# A nanobody against the helical face of a LYR protein

The binder covers helices bearing hydrophobic side chains and several arginines, along with an adjoining loop. This surface belongs to a Complex 1 LYR protein domain-containing protein from the Closterium peracerosum-strigosum-littorale complex.

Target sequence: MPPPAPAQVLSLYRTLLREARRFQNYNIRHYAARRIHEGFAENRGMADPVKVEAAYEEGVRSLAVVRRQVVVCNMYAAPQPSVMEVDQPMARHSS

Starting nanobody: QVQLVESGGGLVQAGGSLRLSCTASGYISSIDVMAWYRQAPGKERELVAAILSGGMILYADSVKGRFTISRDNTKNTVSLQMDSLKPEDTAVYYCNAFVADPRLPPPQDFWGQGTQVTVSS

Folding the sequences together gives this model.
């Protein structure tokens, strides 16, 4: 696999943050944002190409998870906060 | 609203140096990306360098080793030190800020007006 271009890395980072904003639950939004920031952290401000590639690959996997979790978590948001099943179908009410 | 003001462009001979600065003003809780893009006549706008909020720095291959992006935390300023300039670096350089604070409205991009950099051979 060729290494990701800098513009691709940036686009992924921005997309992850946009998707994380879609969680209705504030605590989940903050947790997701923190995880994204940590996944793209770098000491001393200079990016090692190997670390950039690893962050990109992990970010691509995380994007798929975040998109899936947004749909699931928002289905089960209020008024049924006690019913949080990852493998369950959509709840009777979603508003 | 965030407003971005670039400065530091101009005319320089090949092999010379310039420092661009971009200051963000307005209401800012945090900026998740500060980046420099450039666009030469007849070409698409391209990423030059970016600083992500986690500290990762990205450079286009064409500028690695010659350009250095840095942030001044005291004034919400990002700078681009451009050394060993080539005629191919001639372009309008644009500052970009991306804000995605979980407490604020949907994520937004802000762009500066651009500053011309011309490198003569």
């Amino acid at each position: 696999m060729p290494p990701p271009a800098p513009a691709q890395v940036l686009s992924l980072y921005r997309t992850l943050l946009r998707e994380a904003r879609r969680f209705q639950n504030y605590n989940i939004r903050h947790y997701a944002a923190r995880r994204i920031h940590e996944g793209f952290a770098e000491n001393r401000g200079m990016a090692d190409p190997v670390k950039v590639e690893a962050a990109y690959e992990e970010g691509v996997r995380s994007l798929a998870v975040v998109r899936r979790q947004v749909v699931v978590c928002n289905m089960y948001a209020a008024p049924q906060p006690s019913v949080m099943e990852v493998d369950q179908p959509m709840a009777r009410h979603s508003s | 609203q965030v407003q971005l003001v670039e400065s530091g462009g101009g005319l320089v001979q090949a092999g010379g140096s310039l420092r661009l600065s971009c200051t963000a003003s307005g209401y800012i809780s945090s900026i998740d990306v500060m980046a420099w893009y450039r666009q030469a006549p007849g070409k698409e706008r391209e990423l030059v360098a970016a600083i992500l909020s986690g500290g990762m720095i990205l450079y286009a291959d064409s500028v690695k080793g010659r350009f250095t992006i840095s942030r001044d935390n005291t004034k919400n300023t990002v700078s681009l030190q451009m050394d060993s300039l080539k005629p191919e670096d001639t372009a309008v350089y644009y500052c970009n800020a991306f804000v995605a604070d979980p407490r604020l409205p949907p994520p937004q991009d802000f762009w500066g007006q651009g500053t011309q950099v011309t490198v003569s051979s």

All structures and outcomes here are computed, and none comes from an assay. Numbering runs sequentially along each chain, without an antibody scheme. Changed residues are always the binder's, and the residues they touch are the target's. Each variant is made from, and compared with, the running best, which stays in place unless changes are carried forward.

## The helical face and its arginines

Binder Gly55 grazes target Gly45, and Leu58 rests on Val9 and Leu10. Would Gly55 to Glu with Leu58 to Phe be worth keeping?

Prediction: No, binding declines sharply. Glu55 finds no steady partner, and Phe58 trades Leu10 for Pro6. The ring may fit this patch poorly, though either change could be responsible.

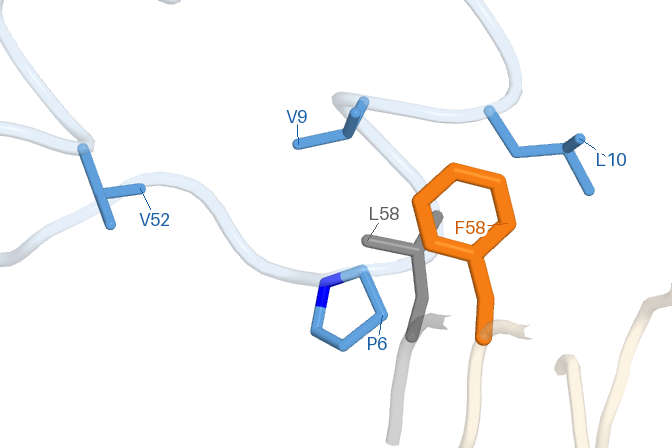
Leu58 to Phe beside target Pro6, Val9 and Leu10, with the old side chain gray, the new one orange and target residues blue. Only one of the repeated predictions is pictured each time, with dashes for its possible hydrogen bonds; some don't hold up in repeat predictions, and the text doesn't count them.

Binder Val33 touches Leu10 and Tyr13, while Asn96 skims Arg14. Do Val33 to Phe and Asn96 to Tyr reduce the binder's hold?

Prediction: No, the hold is about the same. Phe33 adds Arg14 and Tyr96 still skims it, but binder Asp109 loses its salt bridge there, perhaps cancelling any gain.

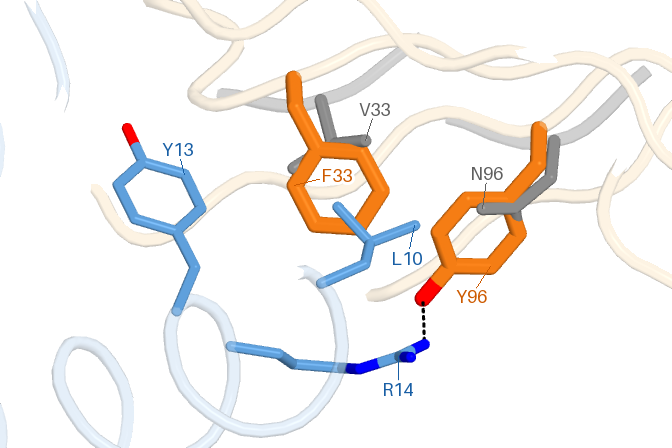
Val33 to Phe and Asn96 to Tyr near target Leu10, Tyr13 and Arg14.

Binder Asp32 lies against Leu17, and Pro102 against Arg29 and His30. Is Asp32 to Ser with Pro102 to Gly deleterious?

Prediction: No, it is roughly neutral. Both positions lose packing, but Gly102 retains a backbone hydrogen bond to Arg29, suggesting that the lost contacts contribute little.

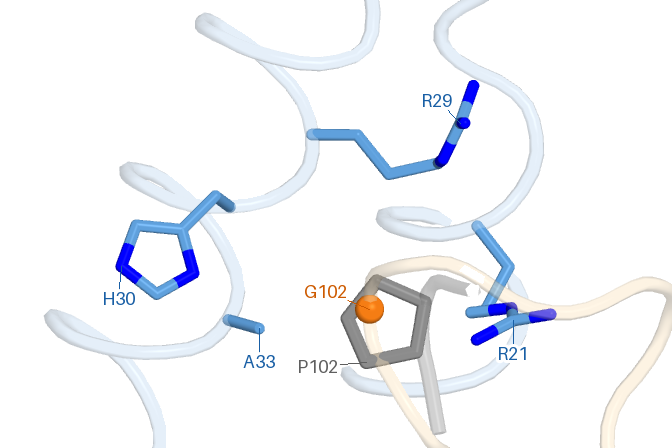
Pro102 to Gly near target Arg29 and His30.

The backbone of binder Pro105 hydrogen-bonds to Arg21, and Pro107 meets Arg18 and Arg21. Do Pro105 to Gly and Pro107 to Thr strengthen or weaken the complex?

Prediction: Neither, to any clear degree. Gly105 keeps the bond and Thr107 still meets Arg18, so these proline rings seem dispensable.

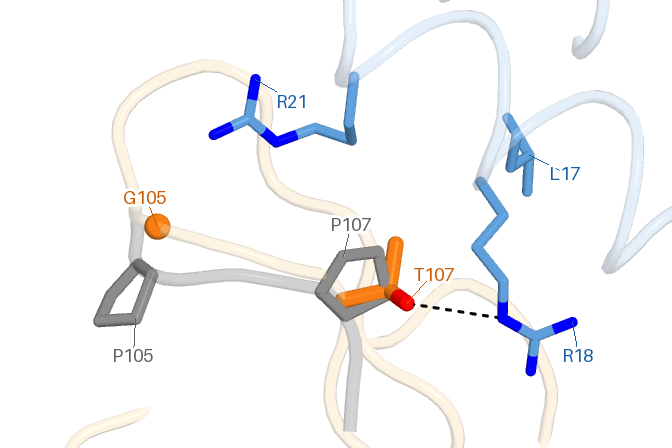
Pro105 to Gly and Pro107 to Thr near target Arg18 and Arg21.

Binder Ala50 touches Leu10, while Leu58 covers Val9 and Leu10. Would Ala50 to Trp with Leu58 to Ile be worth adopting?

Prediction: No, binding falls steeply. Trp50 reaches Val9, Leu10 and the Pro6 backbone, Ile58 leaves Leu10, and binder Ser53 loses its hydrogen bond to Tyr13. The large indole may displace its neighbours.

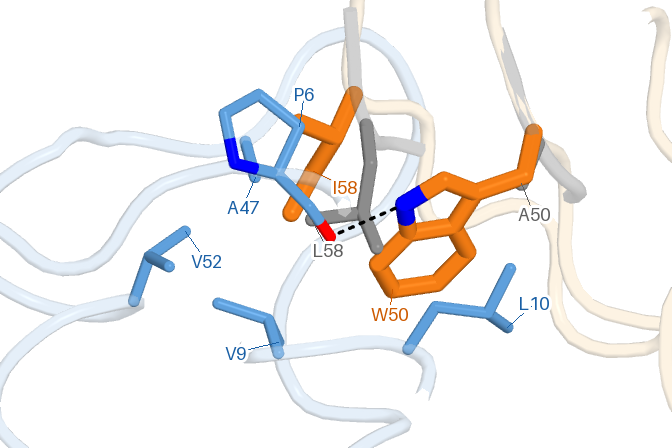
Ala50 to Trp and Leu58 to Ile near target Pro6, Val9 and Leu10.

With binder Leu58 on Val9 and Leu10, and Pro102 on Arg29 and His30, do Leu58 to Lys and Pro102 to Tyr loosen the hold?

Prediction: Yes, greatly. No reliable bound arrangement emerges, so the new contacts are unknown. Placing a charge on a hydrophobic patch is one plausible cause.

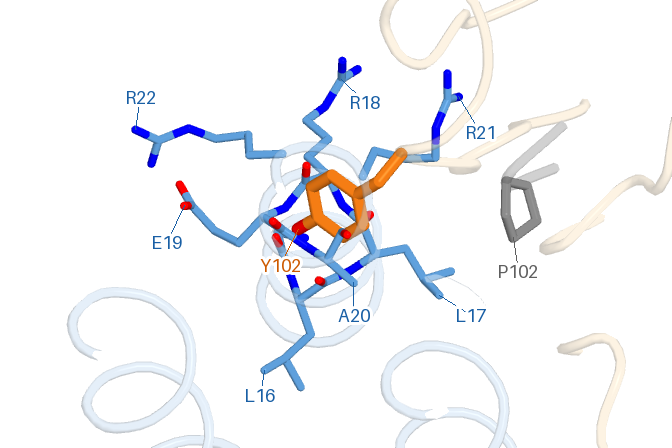
Pro102 to Tyr, overlaid on the earlier design's pose, with target residues Thr15 through Arg22.

Binder Gly55 and Tyr59 brush Gly45 and Pro6 respectively, and Asp109 forms salt bridges with Arg14 and Arg18. Are Gly55 to Gln, Tyr59 to Val and Asp109 to Glu deleterious together?

Prediction: No, they are about neutral. Gln55 and Val59 remain peripheral. Glu109 bridges only Arg14, but binder Asn96 gains a hydrogen bond to that arginine, possibly compensating.

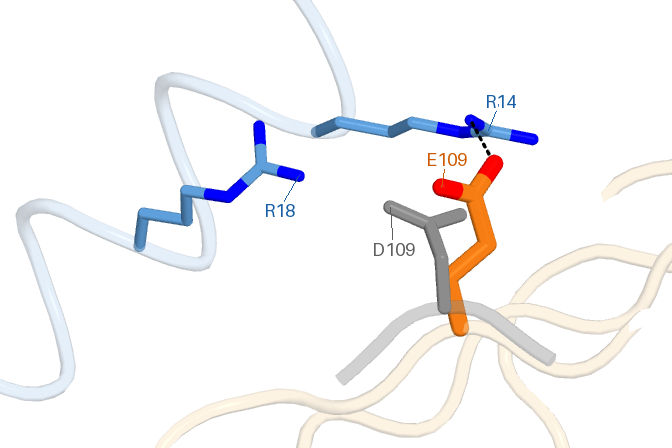
Asp109 to Glu beside target Arg14 and Arg18.

## Around target His37 and the arginine cluster

Binder Ser53 hydrogen-bonds to Tyr13 and His37, while Pro106 hardly reaches Arg21. Do Ser53 to Arg and Pro106 to Gly strengthen or weaken the complex?

Prediction: They strengthen it, and both are carried forward. Arg53 gives up those bonds to lie against His37, Gly106 stays marginal, and binder Ala100 gains Arg21. Either the longer side chain or a more flexible CDR3 loop could help.

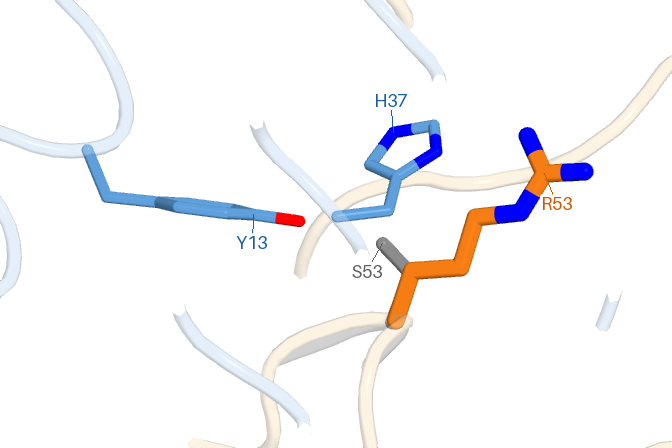
Ser53 to Arg beside target Tyr13 and His37.

Binder Val33 touches Leu10 and Tyr13, and Pro107 touches Arg18 and Arg21. Pro102 now meets Tyr26, Arg29 and His30, with backbone bonds to Arg21 and Arg29. Would Val33 to Ile, Pro102 to Phe and Pro107 to Ala be worth keeping?

Prediction: Yes, binding improves, and all three are carried forward. Ile33 adds Arg14, Phe102 spreads across Arg21, Arg29, His30 and Ala33, and Ala107 makes little contact. Fuller hydrophobic packing may outweigh the lost backbone bonds.

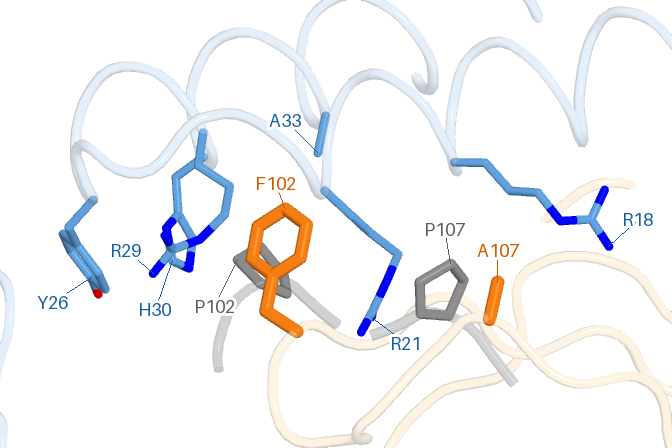
Pro102 to Phe and Pro107 to Ala near target Arg18, Arg21, Arg29 and His30.

Binder Arg53 rests on His37, Asn96 hydrogen-bonds to Arg14, and Asp109 pairs with Arg14 and Arg18. Do Arg53 to Lys, Asn96 to Glu and Asp109 to Glu reduce the hold?

Prediction: No, it is essentially unaffected. Lys53 keeps His37, and both glutamates pair with Arg14. The extra salt bridge may merely replace the one lost at Arg18.

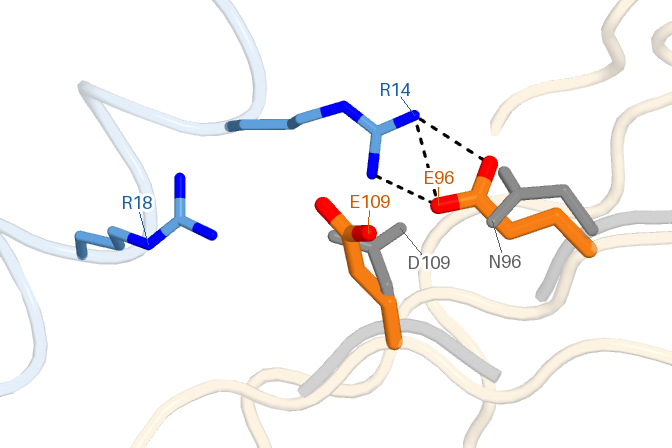
Asn96 to Glu and Asp109 to Glu beside target Arg14 and Arg18.

## CDR2, target Phe40 and the adjoining loop

Binder Leu52 sits against Tyr13 and Phe40, while Gly106 grazes Arg21. Is Leu52 to Tyr with Gly106 to Asp deleterious?

Prediction: Yes, severely. Tyr52 keeps both partners and the Asp106 backbone bonds to Arg21. However, binder Arg53 leaves His37, and a backbone hydrogen bond that the running best makes between binder Gly54 and target Glu42 disappears. The bulkier tyrosine may push CDR2 out of place.

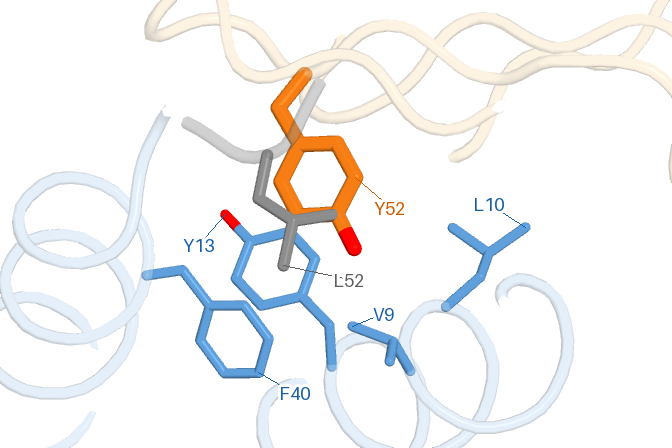
Leu52 to Tyr beside target Tyr13 and Phe40.

Binder Ile57 lines Gly45, Met46 and Ala47, Phe98 covers Arg14, Leu17 and Arg18, and Gly106 grazes Arg21. Do Ile57 to Ala, Phe98 to Ser and Gly106 to Asp strengthen or weaken the complex?

Prediction: Neither, appreciably. Ala57 and Ser98 lose most of that packing, perhaps offset by new salt bridges from binder Asp106 to Arg18 and binder Asp32 to Arg21. Tolerance of Asp106 here points toward Tyr52 as the previous variant's problem.

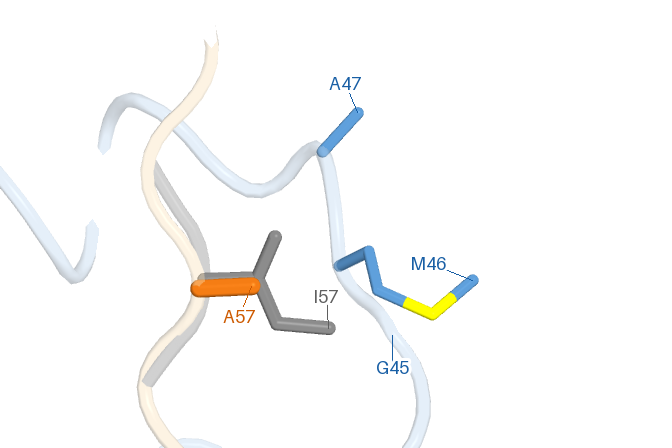
Ile57 to Ala beside target Gly45, Met46 and Ala47.

Binder Gly55 skims Phe40 and Glu42, Ile57 lines Gly45 through Ala47, and Phe102 spans Arg21, Arg29, His30 and Ala33. Would Gly55 to Asp, Ile57 to Thr and Phe102 to Leu be worth adopting?

Prediction: No, binding declines. Asp55 and Thr57 only brush Arg44, while Leu102 gains backbone bonds but packs against His30 alone. Binder Leu52 loses Phe40 and Gly54 loses Glu42, suggesting a less well seated CDR2.

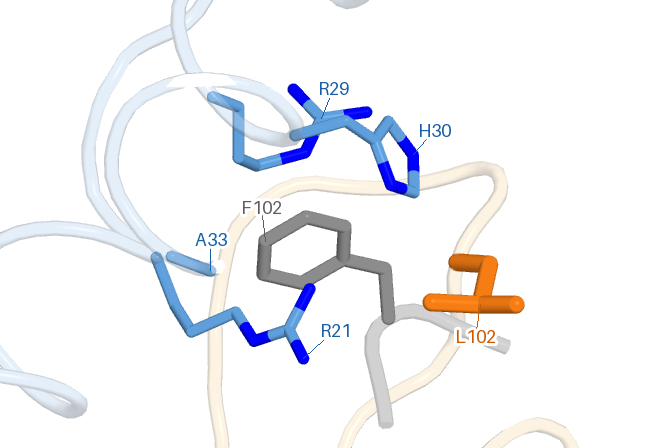
Phe102 to Leu near target Arg21, Arg29, His30 and Ala33.

Binder Gly54 bonds to Glu42, Ile57 follows Gly45 through Ala47, and Ala107 lightly touches Arg18 and Arg21. Do Gly54 to Val, Ile57 to Val and Ala107 to Met loosen the hold?

Prediction: Yes, by a wide margin. Val54 meets His37 and Ala41 and switches its backbone bond to Arg44, while Val57 and Met107 lack steady partners. Pairing with Glu42 may require glycine's small size or backbone freedom.

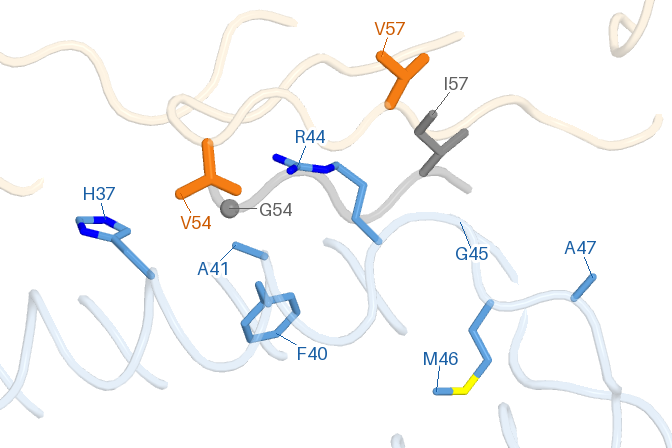
Gly54 to Val and Ile57 to Val near target His37, Ala41, Arg44 and Gly45.

Binder Met56 nestles against Phe40 and Val52, Phe102 spans Arg21, Arg29, His30 and Ala33, and the Leu104 backbone bonds to Arg21. Are Met56 to Lys, Phe102 to Pro and Leu104 to Tyr deleterious?

Prediction: Yes, strongly. Lys56 turns to Asn43 and Arg44, and binder Gly54 loses Glu42. Pro102 regains its backbone bonds with less packing, and Tyr104 keeps its bond. Lysine's charge probably suits methionine's hydrophobic site poorly.

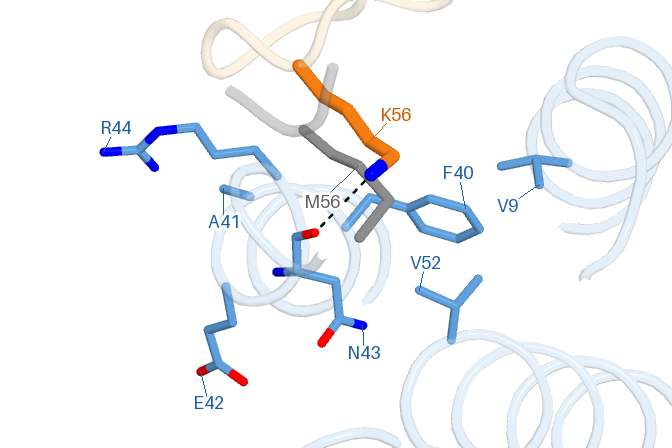
Met56 to Lys near target Phe40, Asn43, Arg44 and Val52.

Binder Met56 touches Phe40 and Val52, and the Asp101 backbone bonds to Arg21. Do Met56 to Gly and Asp101 to Glu strengthen or weaken the complex?

Prediction: They weaken it greatly. Gly56 only grazes Arg44, Glu101 loses the bond, and binder Gly54 and Ile57 lose loop contacts. Met56 again looks like an anchor, although it is never changed alone.

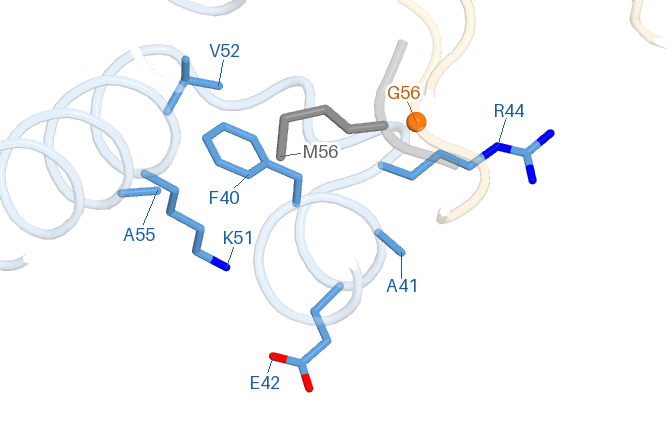
Met56 to Gly near target Phe40, Arg44 and Val52.

Binder Leu58 now touches Val9, Leu10 and Val52, while Val99 has no steady partner. Would Leu58 to Met with Val99 to Thr be worth keeping?

Prediction: Yes, binding improves, and both are carried forward. Met58 keeps all three partners and adds Pro6, and binder Met56 gains Lys51. Flexible methionine may fill the patch without abandoning Leu10, as Phe58 and Ile58 do. Thr99 makes no steady contact but could act indirectly.

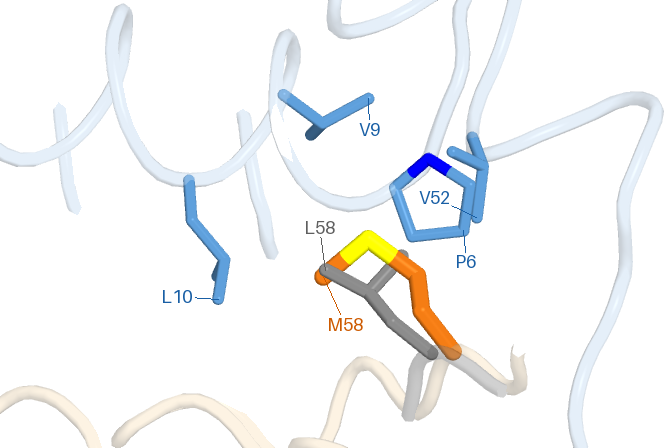
Leu58 to Met among target Pro6, Val9, Leu10 and Val52.

Binder Leu52 meets Tyr13 and Phe40, and Arg53 meets His37. Do Leu52 to Ala and Arg53 to Lys reduce the hold?

Prediction: Yes, drastically. Ala52 reaches only Tyr13, and binder Gly54 loses Glu42. Lys53 keeps His37 and is tolerated in an earlier variant, so the shortened side chain at 52 is the likelier cause.

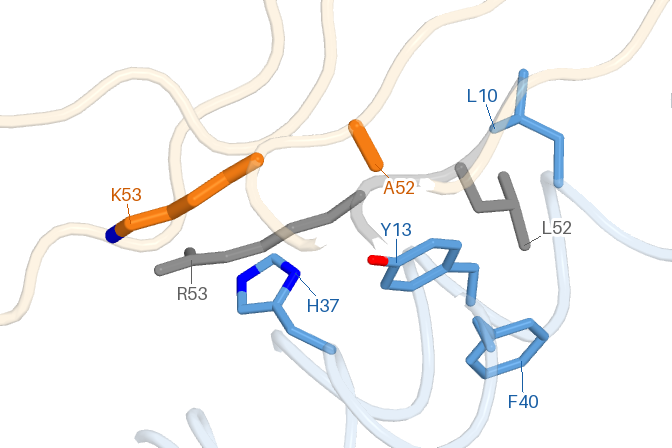
Leu52 to Ala and Arg53 to Lys near target Tyr13, His37 and Phe40.

## The whole interface

The overall best design, predicted to bind far better than the start, combines Val33 to Ile, Ser53 to Arg, Leu58 to Met, Val99 to Thr, Pro102 to Phe, Pro106 to Gly and Pro107 to Ala.

Final sequence: QVQLVESGGGLVQAGGSLRLSCTASGYISSIDIMAWYRQAPGKERELVAAILRGGMIMYADSVKGRFTISRDNTKNTVSLQMDSLKPEDTAVYYCNAFTADFRLPGAQDFWGQGTQVTVSS

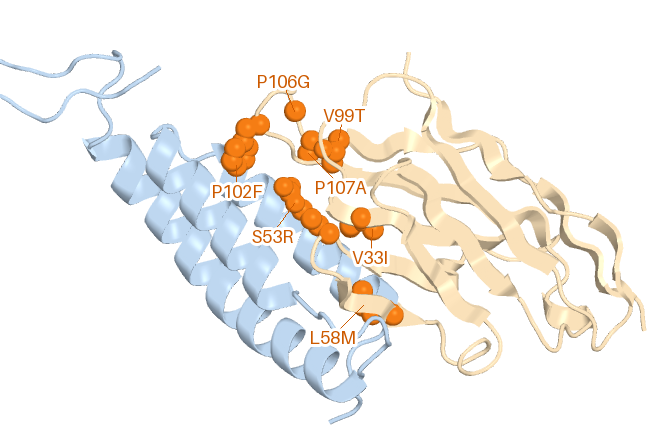
The final complex, with the target pale blue, the binder pale orange and side chains that differ from the start as orange spheres.

Because the changes come in groups, preferences at single positions are inferences. Above all, the predictions favor a closely fitted, hydrophobic CDR2: Leu52 against target Tyr13 and Phe40, Met56 against target Phe40 and Val52, and Met58 on the patch around target Leu10. They also favor a small residue at binder position 50 and glycine at 54, where every variant that loses the bond to target Glu42 fares worse.

Elsewhere on the binder, they favor Ile33, a long basic side chain at 53 and Phe102, with an acidic residue at 109 facing the target's arginines. CDR3 tolerates considerable variation. The changes to avoid lie mainly in CDR2: large rings at 50, 52 or 58, charge at 56 or 58, truncation at 52 or 56, and possibly an acid at 55.